Fitting a nanobody to a NUDIX hydrolase from Vagococcus

A surface that mixes greasy and charged side chains poses an awkward chemical problem. A binder gains by covering the nonpolar patches, but each polar group it buries gives up water and needs a suitable partner in return. Our site, on a NUDIX hydrolase from Vagococcus, is such a surface: methionines and leucines lie among lysines, glutamates and an arginine, many of them on loops.

The target sequence: MLDIYNDKREKTGRFFSRGQQLGAGDYQLAASVALINDRSQCLLTRRHPMKKMGLMWELPGGAVELAETSQRAAIREIQEEVGYLITQPLGLLGTTRYDELALLTDVFIHYTEVELETLVLQQDEVVEARCCSFDLIAQMNEAGQVTPFDWLACQMVKEHLKDRAFSQK

The starting binder, a nanobody of 113 residues: EVQLVESGGGVVQPGGSLRLSCVASRIDIKFSPMAWYRQTPGNQRDWLATIFRLGDTHYADSVKGRFTVSRDNAKNTVYLQMNSLRPEDTALYYCRDLIKGYWGQGTLVTVSS

Residues are numbered sequentially along each chain, not by an antibody scheme. All structures and binding effects here are computed, and none comes from a laboratory measurement.

In the starting model, the binder's framework residues Tyr37 and Trp47 meet the target's Pro49, Met50 and Leu55, while Pro33 in CDR1, the first binding loop, rests on target Met56. CDR2 reaches target Arg46, Leu55 and the stretch from Glu142 to Gln145, and CDR3 meets target Met53, Met56 and Pro148. Each mutant is built on and compared with the best design so far, which we call the reference.

1. L54V/R96K: predicted affinity falls far below that of the reference. In CDR2, Val54 rests on the target's Ala143 just as Leu54 does. In CDR3, Arg96 only grazes target Met50, Lys51 and Lys52, and its lysine replacement grazes Lys52 alone. Valine is shorter than leucine, and lysine offers fewer hydrogen-bond donors than arginine, but such small shifts in contact do not explain so large a loss.

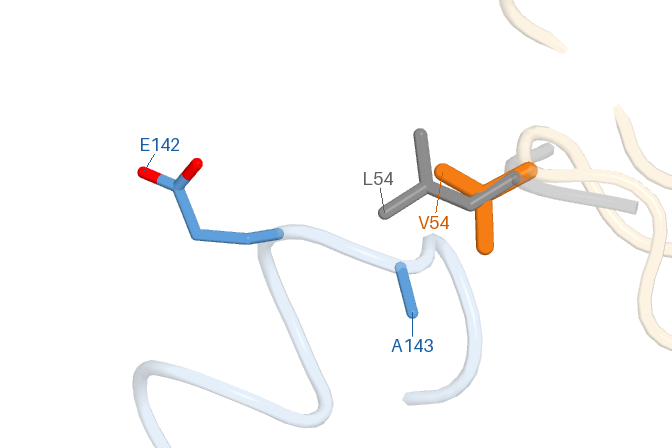
L54V beside target Glu142 and Ala143, with the old side chain in gray, the new one in orange and the target's residues in blue. Here and below, any dashes link polar atoms that lie close in one sampled model; only those that persist from model to model count as bonds in the text.

2. F52K/I99T is predicted to be a much weaker binder than the reference. Phe52 in CDR2 normally lies against the target's Leu55 and Gln145, and Ile99 in CDR3 against its Met56 and Pro148. The mutant cannot be placed reliably on the target, so there are no new contacts to read. Both changes make a nonpolar contact residue more polar, and either could be responsible.

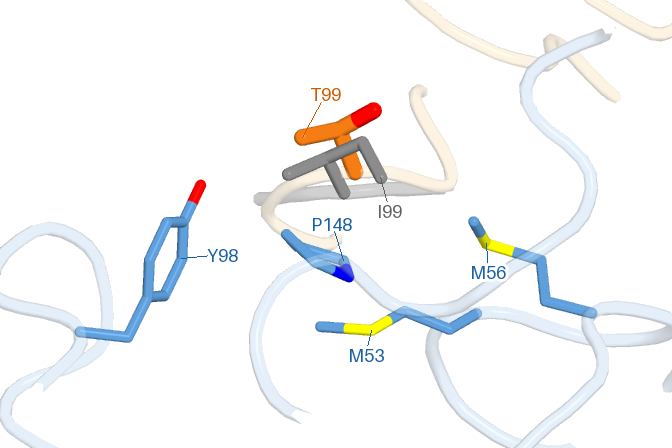
I99T near target Met53, Met56 and Pro148, with the mutant laid onto the earlier design's pose.

3. After F52R/R96Y, the binder is expected to bind far more loosely. Again no dependable binding pose emerges. Arginine at binder position 52 would bring a charge to the spot where the phenyl ring covers target Leu55, while tyrosine removes the charge from the lightly engaged position 96. Losing the ring is a plausible cause, though the paired change leaves that open.

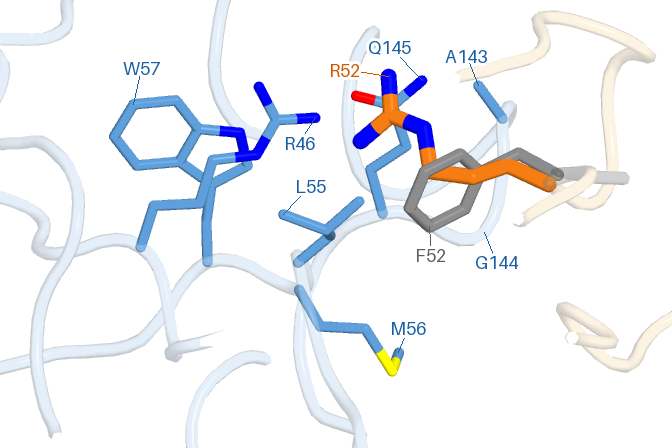
F52R, laid onto the earlier design's pose, among target Arg46, Leu55, Met56 and Gln145.

4. H58Y comes out as affinity-enhancing in the prediction, and this mutant becomes the reference. His58 in CDR2 hydrogen-bonds to the target's Arg46 and leans on its Leu55. Tyr58 shows no such bond in this model, but it packs against both residues. The larger ring probably helps because an aromatic face suits both a leucine and the long, flat-tipped side chain of an arginine.

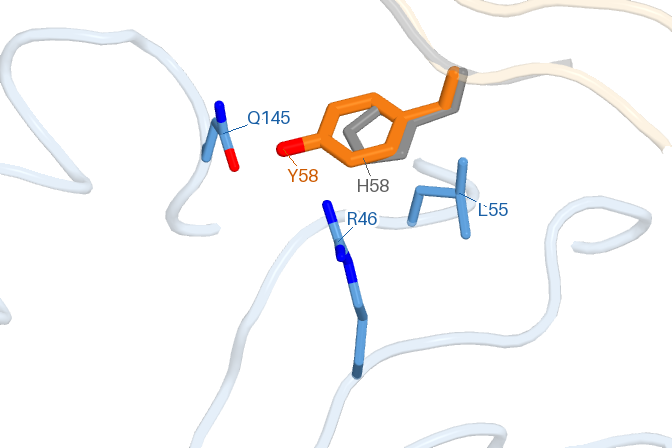
H58Y alongside target Arg46, Leu55 and Gln145.

5. The sequence containing F52S is predicted to bind much more loosely. In the current reference, the binder's Phe52 touches target Leu55, Met56 and Gln145, and with serine the complex has no trustworthy pose. This change stands alone, so the loss belongs to position 52. Together with the lysine and arginine mutants, it suggests that the pocket needs a sizeable nonpolar side chain.

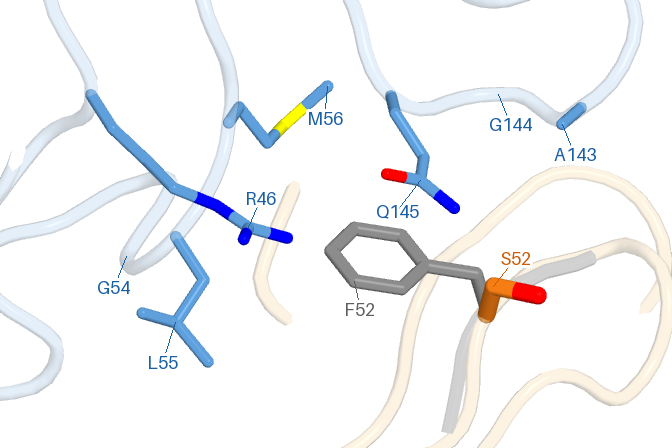
F52S, laid onto the earlier design's pose, facing target Leu55, Met56 and Gln145.

6. Predicted affinity for L54I/R96K goes down sharply. The binder's Leu54 lies on target Glu142 and Ala143, whereas Ile54 keeps only Ala143. Lys96 makes no persistent contact with the target, although binder Arg53 picks up Gly144. R96K is shared with mutant 1, which makes it a suspect. However, both mutants also put a beta-branched residue at position 54, and the two explanations cannot be separated.

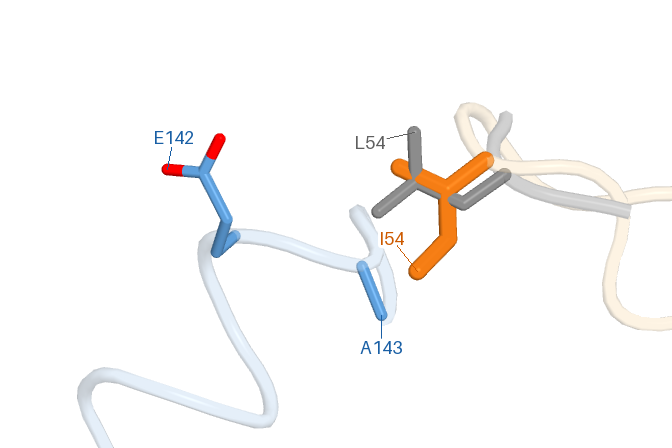
L54I next to target Glu142 and Ala143.

7. With K100F, computed affinity improves over the reference, and the change is carried forward alongside H58Y. The binder's Lys100, in CDR3, only skims the target's Lys52, a neighbor of the same charge. Phe100 instead settles against the target's Glu100 and Leu101. The gain likely comes from covering this additional patch with a ring, perhaps helped by removing a positive charge near a target lysine.

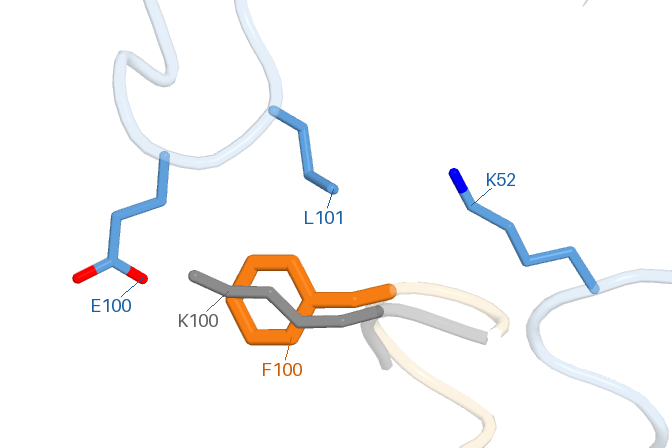
K100F with target Lys52, Glu100 and Leu101.

8. G101M is modelled as a weaker binder than the reference. Gly101 in CDR3 hardly reaches the target's Lys52, while methionine packs against it, and binder Leu54 adds a contact with Glu142. But the binder's Arg96 loses a hydrogen bond that it makes to the backbone of target Met50 in the current reference. Glycine may allow a loop shape that positions this arginine, which would explain why extra contact does not pay.

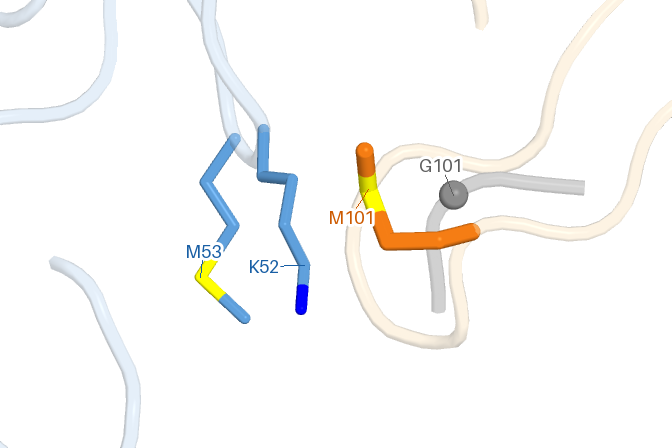
G101M close to target Lys52 and Met53.

9. After F52W/F100L, the model expects much looser binding. The binder's Trp52 reaches the same target residues as Phe52: Leu55, Met56 and Gln145. Its Leu100 keeps target Glu100 but gives up Leu101, and its Arg96 gains contact with Lys52. Meanwhile, binder Asp56 loses its hydrogen bond to target Gln145, and binder Tyr58 loses both its packing and the hydrogen bond it now makes with target Arg46. The bulkier indole may displace its CDR2 neighbors, but the smaller side chain at position 100 could also contribute.

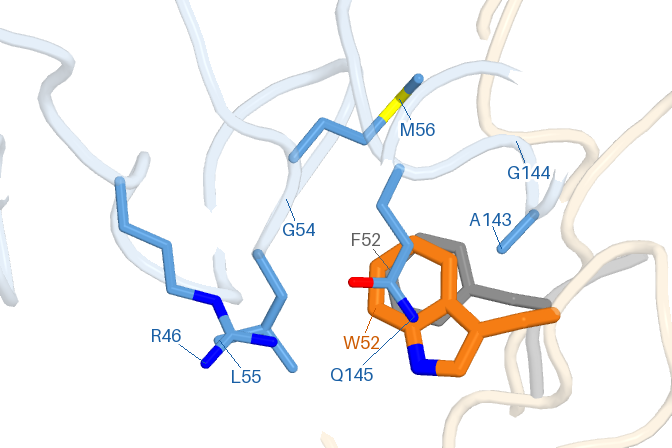
F52W surrounded by target Arg46, Leu55, Met56 and Gln145.

10. L98Y is strongly affinity-reducing in the prediction. Leu98 in CDR3 forms a hydrogen bond from its own backbone to that of target Met53. Tyr98 packs against target Met53 and Met56, but that bond disappears, as does the contact between binder Phe52 and Met56. The large ring seems to keep the two main chains from pairing, and the new packing is apparently a poor substitute.

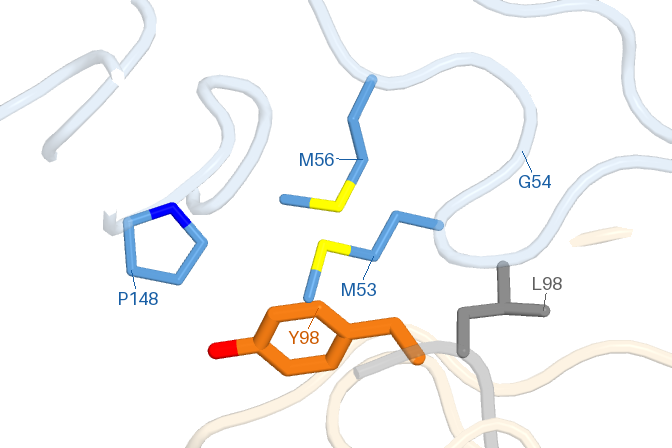
L98Y beside target Met53, Gly54 and Met56.

11. The sequence containing Y58R binds more loosely, according to the model. The binder's Tyr58 both packs against and hydrogen-bonds to target Arg46. Arg58 keeps the contact with target Leu55, but replaces those interactions with a positive charge close to Arg46. Repulsion is a likely contributor, and binder Phe52 also slips off target Met56.

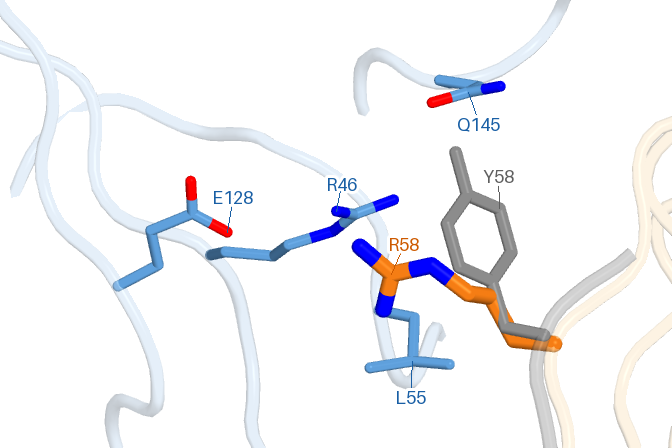
Y58R near target Arg46, Leu55, Glu128 and Gln145.

12. Predicted affinity for L54N stays about the same, and the reference keeps its leucine. Asn54 rests on target Ala143 as Leu54 does, while binder Arg53 gains a contact with Gly144. This position evidently does not need a hydrophobic side chain. That tolerance adds to the suspicion of R96K in mutants 1 and 6, although asparagine, unlike valine and isoleucine, is not beta-branched.

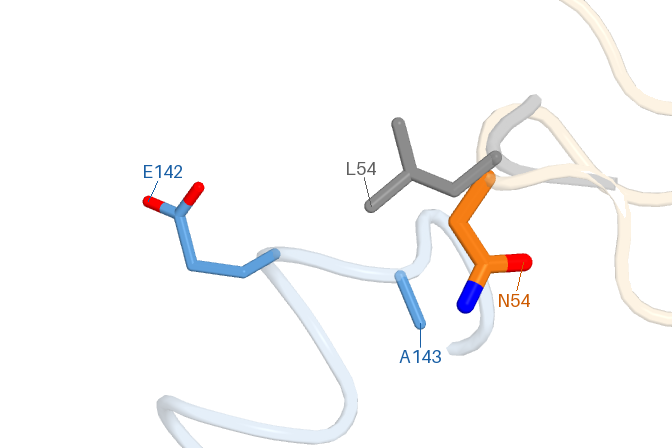
L54N against target Glu142 and Ala143.

13. With Y58K, computed affinity is diminished relative to the reference. The binder's Lys58 still touches target Leu55, but it loses tyrosine's packing and hydrogen bond with Arg46 and brings a like charge close to it. Binder Phe52 again loses target Met56. Two different cations now give the same picture, which suggests that this spot favors a neutral ring over a positive chain.

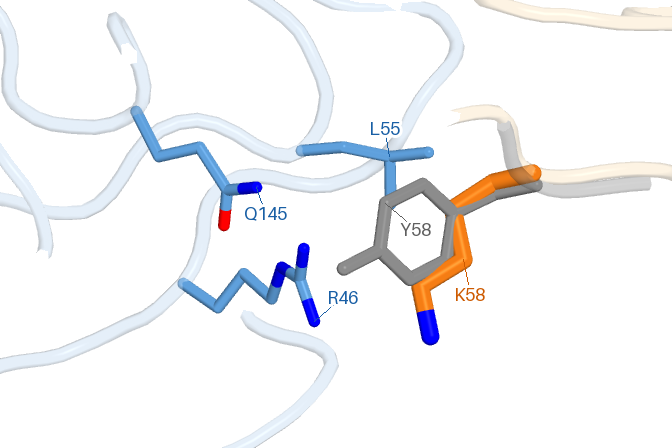
Y58K by target Arg46, Leu55 and Gln145.

14. D56S is predicted to be a far weaker binder than the reference. Asp56 in CDR2 hydrogen-bonds to the target's Gln145, and Ser56 makes only glancing contact with it. Serine can form hydrogen bonds too, but it is shorter and uncharged. The reach and accepting strength of the carboxylate are probably what this glutamine needs.

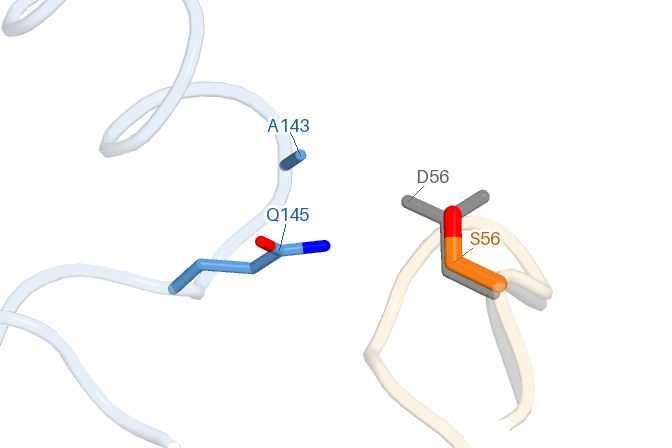
D56S opposite target Ala143 and Gln145.

15. After R53K/L98Q, the binder is expected to bind more tightly, and this mutant becomes the reference. In CDR2, Arg53 hydrogen-bonds to the backbone of target Asn141 and Glu142, whereas Lys53 packs on Ala143 and Gly144. In CDR3, Gln98 preserves the main-chain bond to target Met53 and adds a hydrogen bond to the backbone of Gly54. Binder Arg96 also gains packing on target Lys52. A slim, polar glutamine may suit this loop better than the tyrosine of mutant 10, but neither change is tested alone, so the credit belongs to the pair.

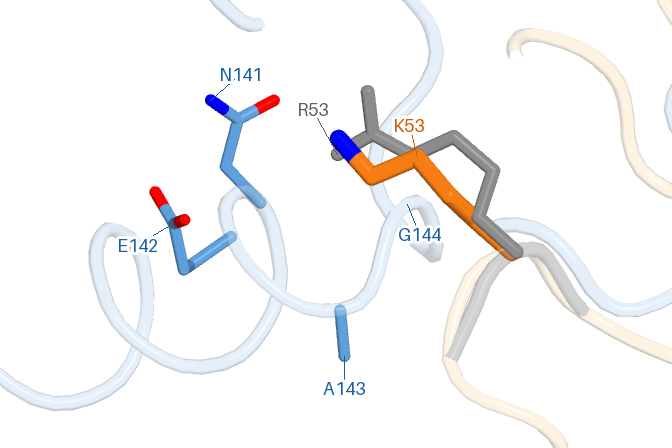
R53K along target Asn141, Glu142, Ala143 and Gly144.

The best design overall carries R53K/H58Y/L98Q/K100F. It has a confidently modelled interface and is predicted to bind far better than the starting nanobody.

Its sequence: EVQLVESGGGVVQPGGSLRLSCVASRIDIKFSPMAWYRQTPGNQRDWLATIFKLGDTYYADSVKGRFTVSRDNAKNTVYLQMNSLRPEDTALYYCRDQIFGYWGQGTLVTVSS

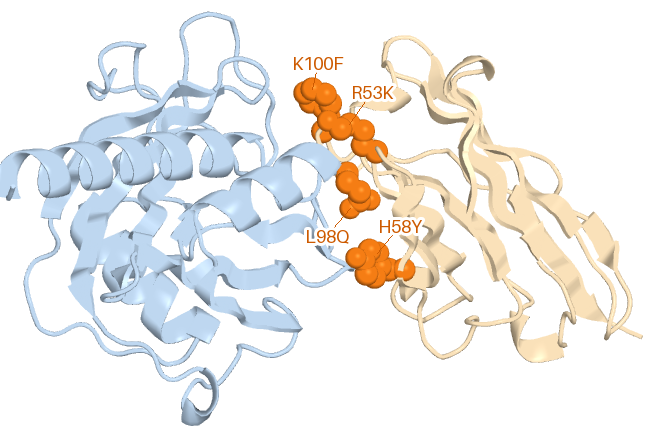
The whole final complex, with the target in pale blue, the binder in pale orange and the side chains that differ from the start as orange spheres.

So what does this target want? The predictions favor nonpolar cover for its Leu55 and Met56, centered on the binder's Phe52. Binder Pro33, Tyr37, Trp47 and Ile99 extend that cover, though none is tested on its own. Beside it, the models favor tyrosine at binder position 58 against target Arg46, and aspartate at binder position 56 to hydrogen-bond with target Gln145.

In CDR3, they favor phenylalanine at position 100 to reach target Glu100 and Leu101, glycine at 101, and a residue at 98 that preserves the backbone pairing with target Met53. Glutamine does so, in combination with lysine at 53. Binder Arg96, which bonds to the backbone of target Met50, is prudent to keep, while position 54 accepts either leucine or asparagine.

The predictions argue against small or charged residues at binder position 52, and give reason for caution with tryptophan there. They also disfavor a positive charge at 58, a short serine at 56, and added bulk at 98 or 101 that gains packing at the cost of a hydrogen bond to the target's backbone.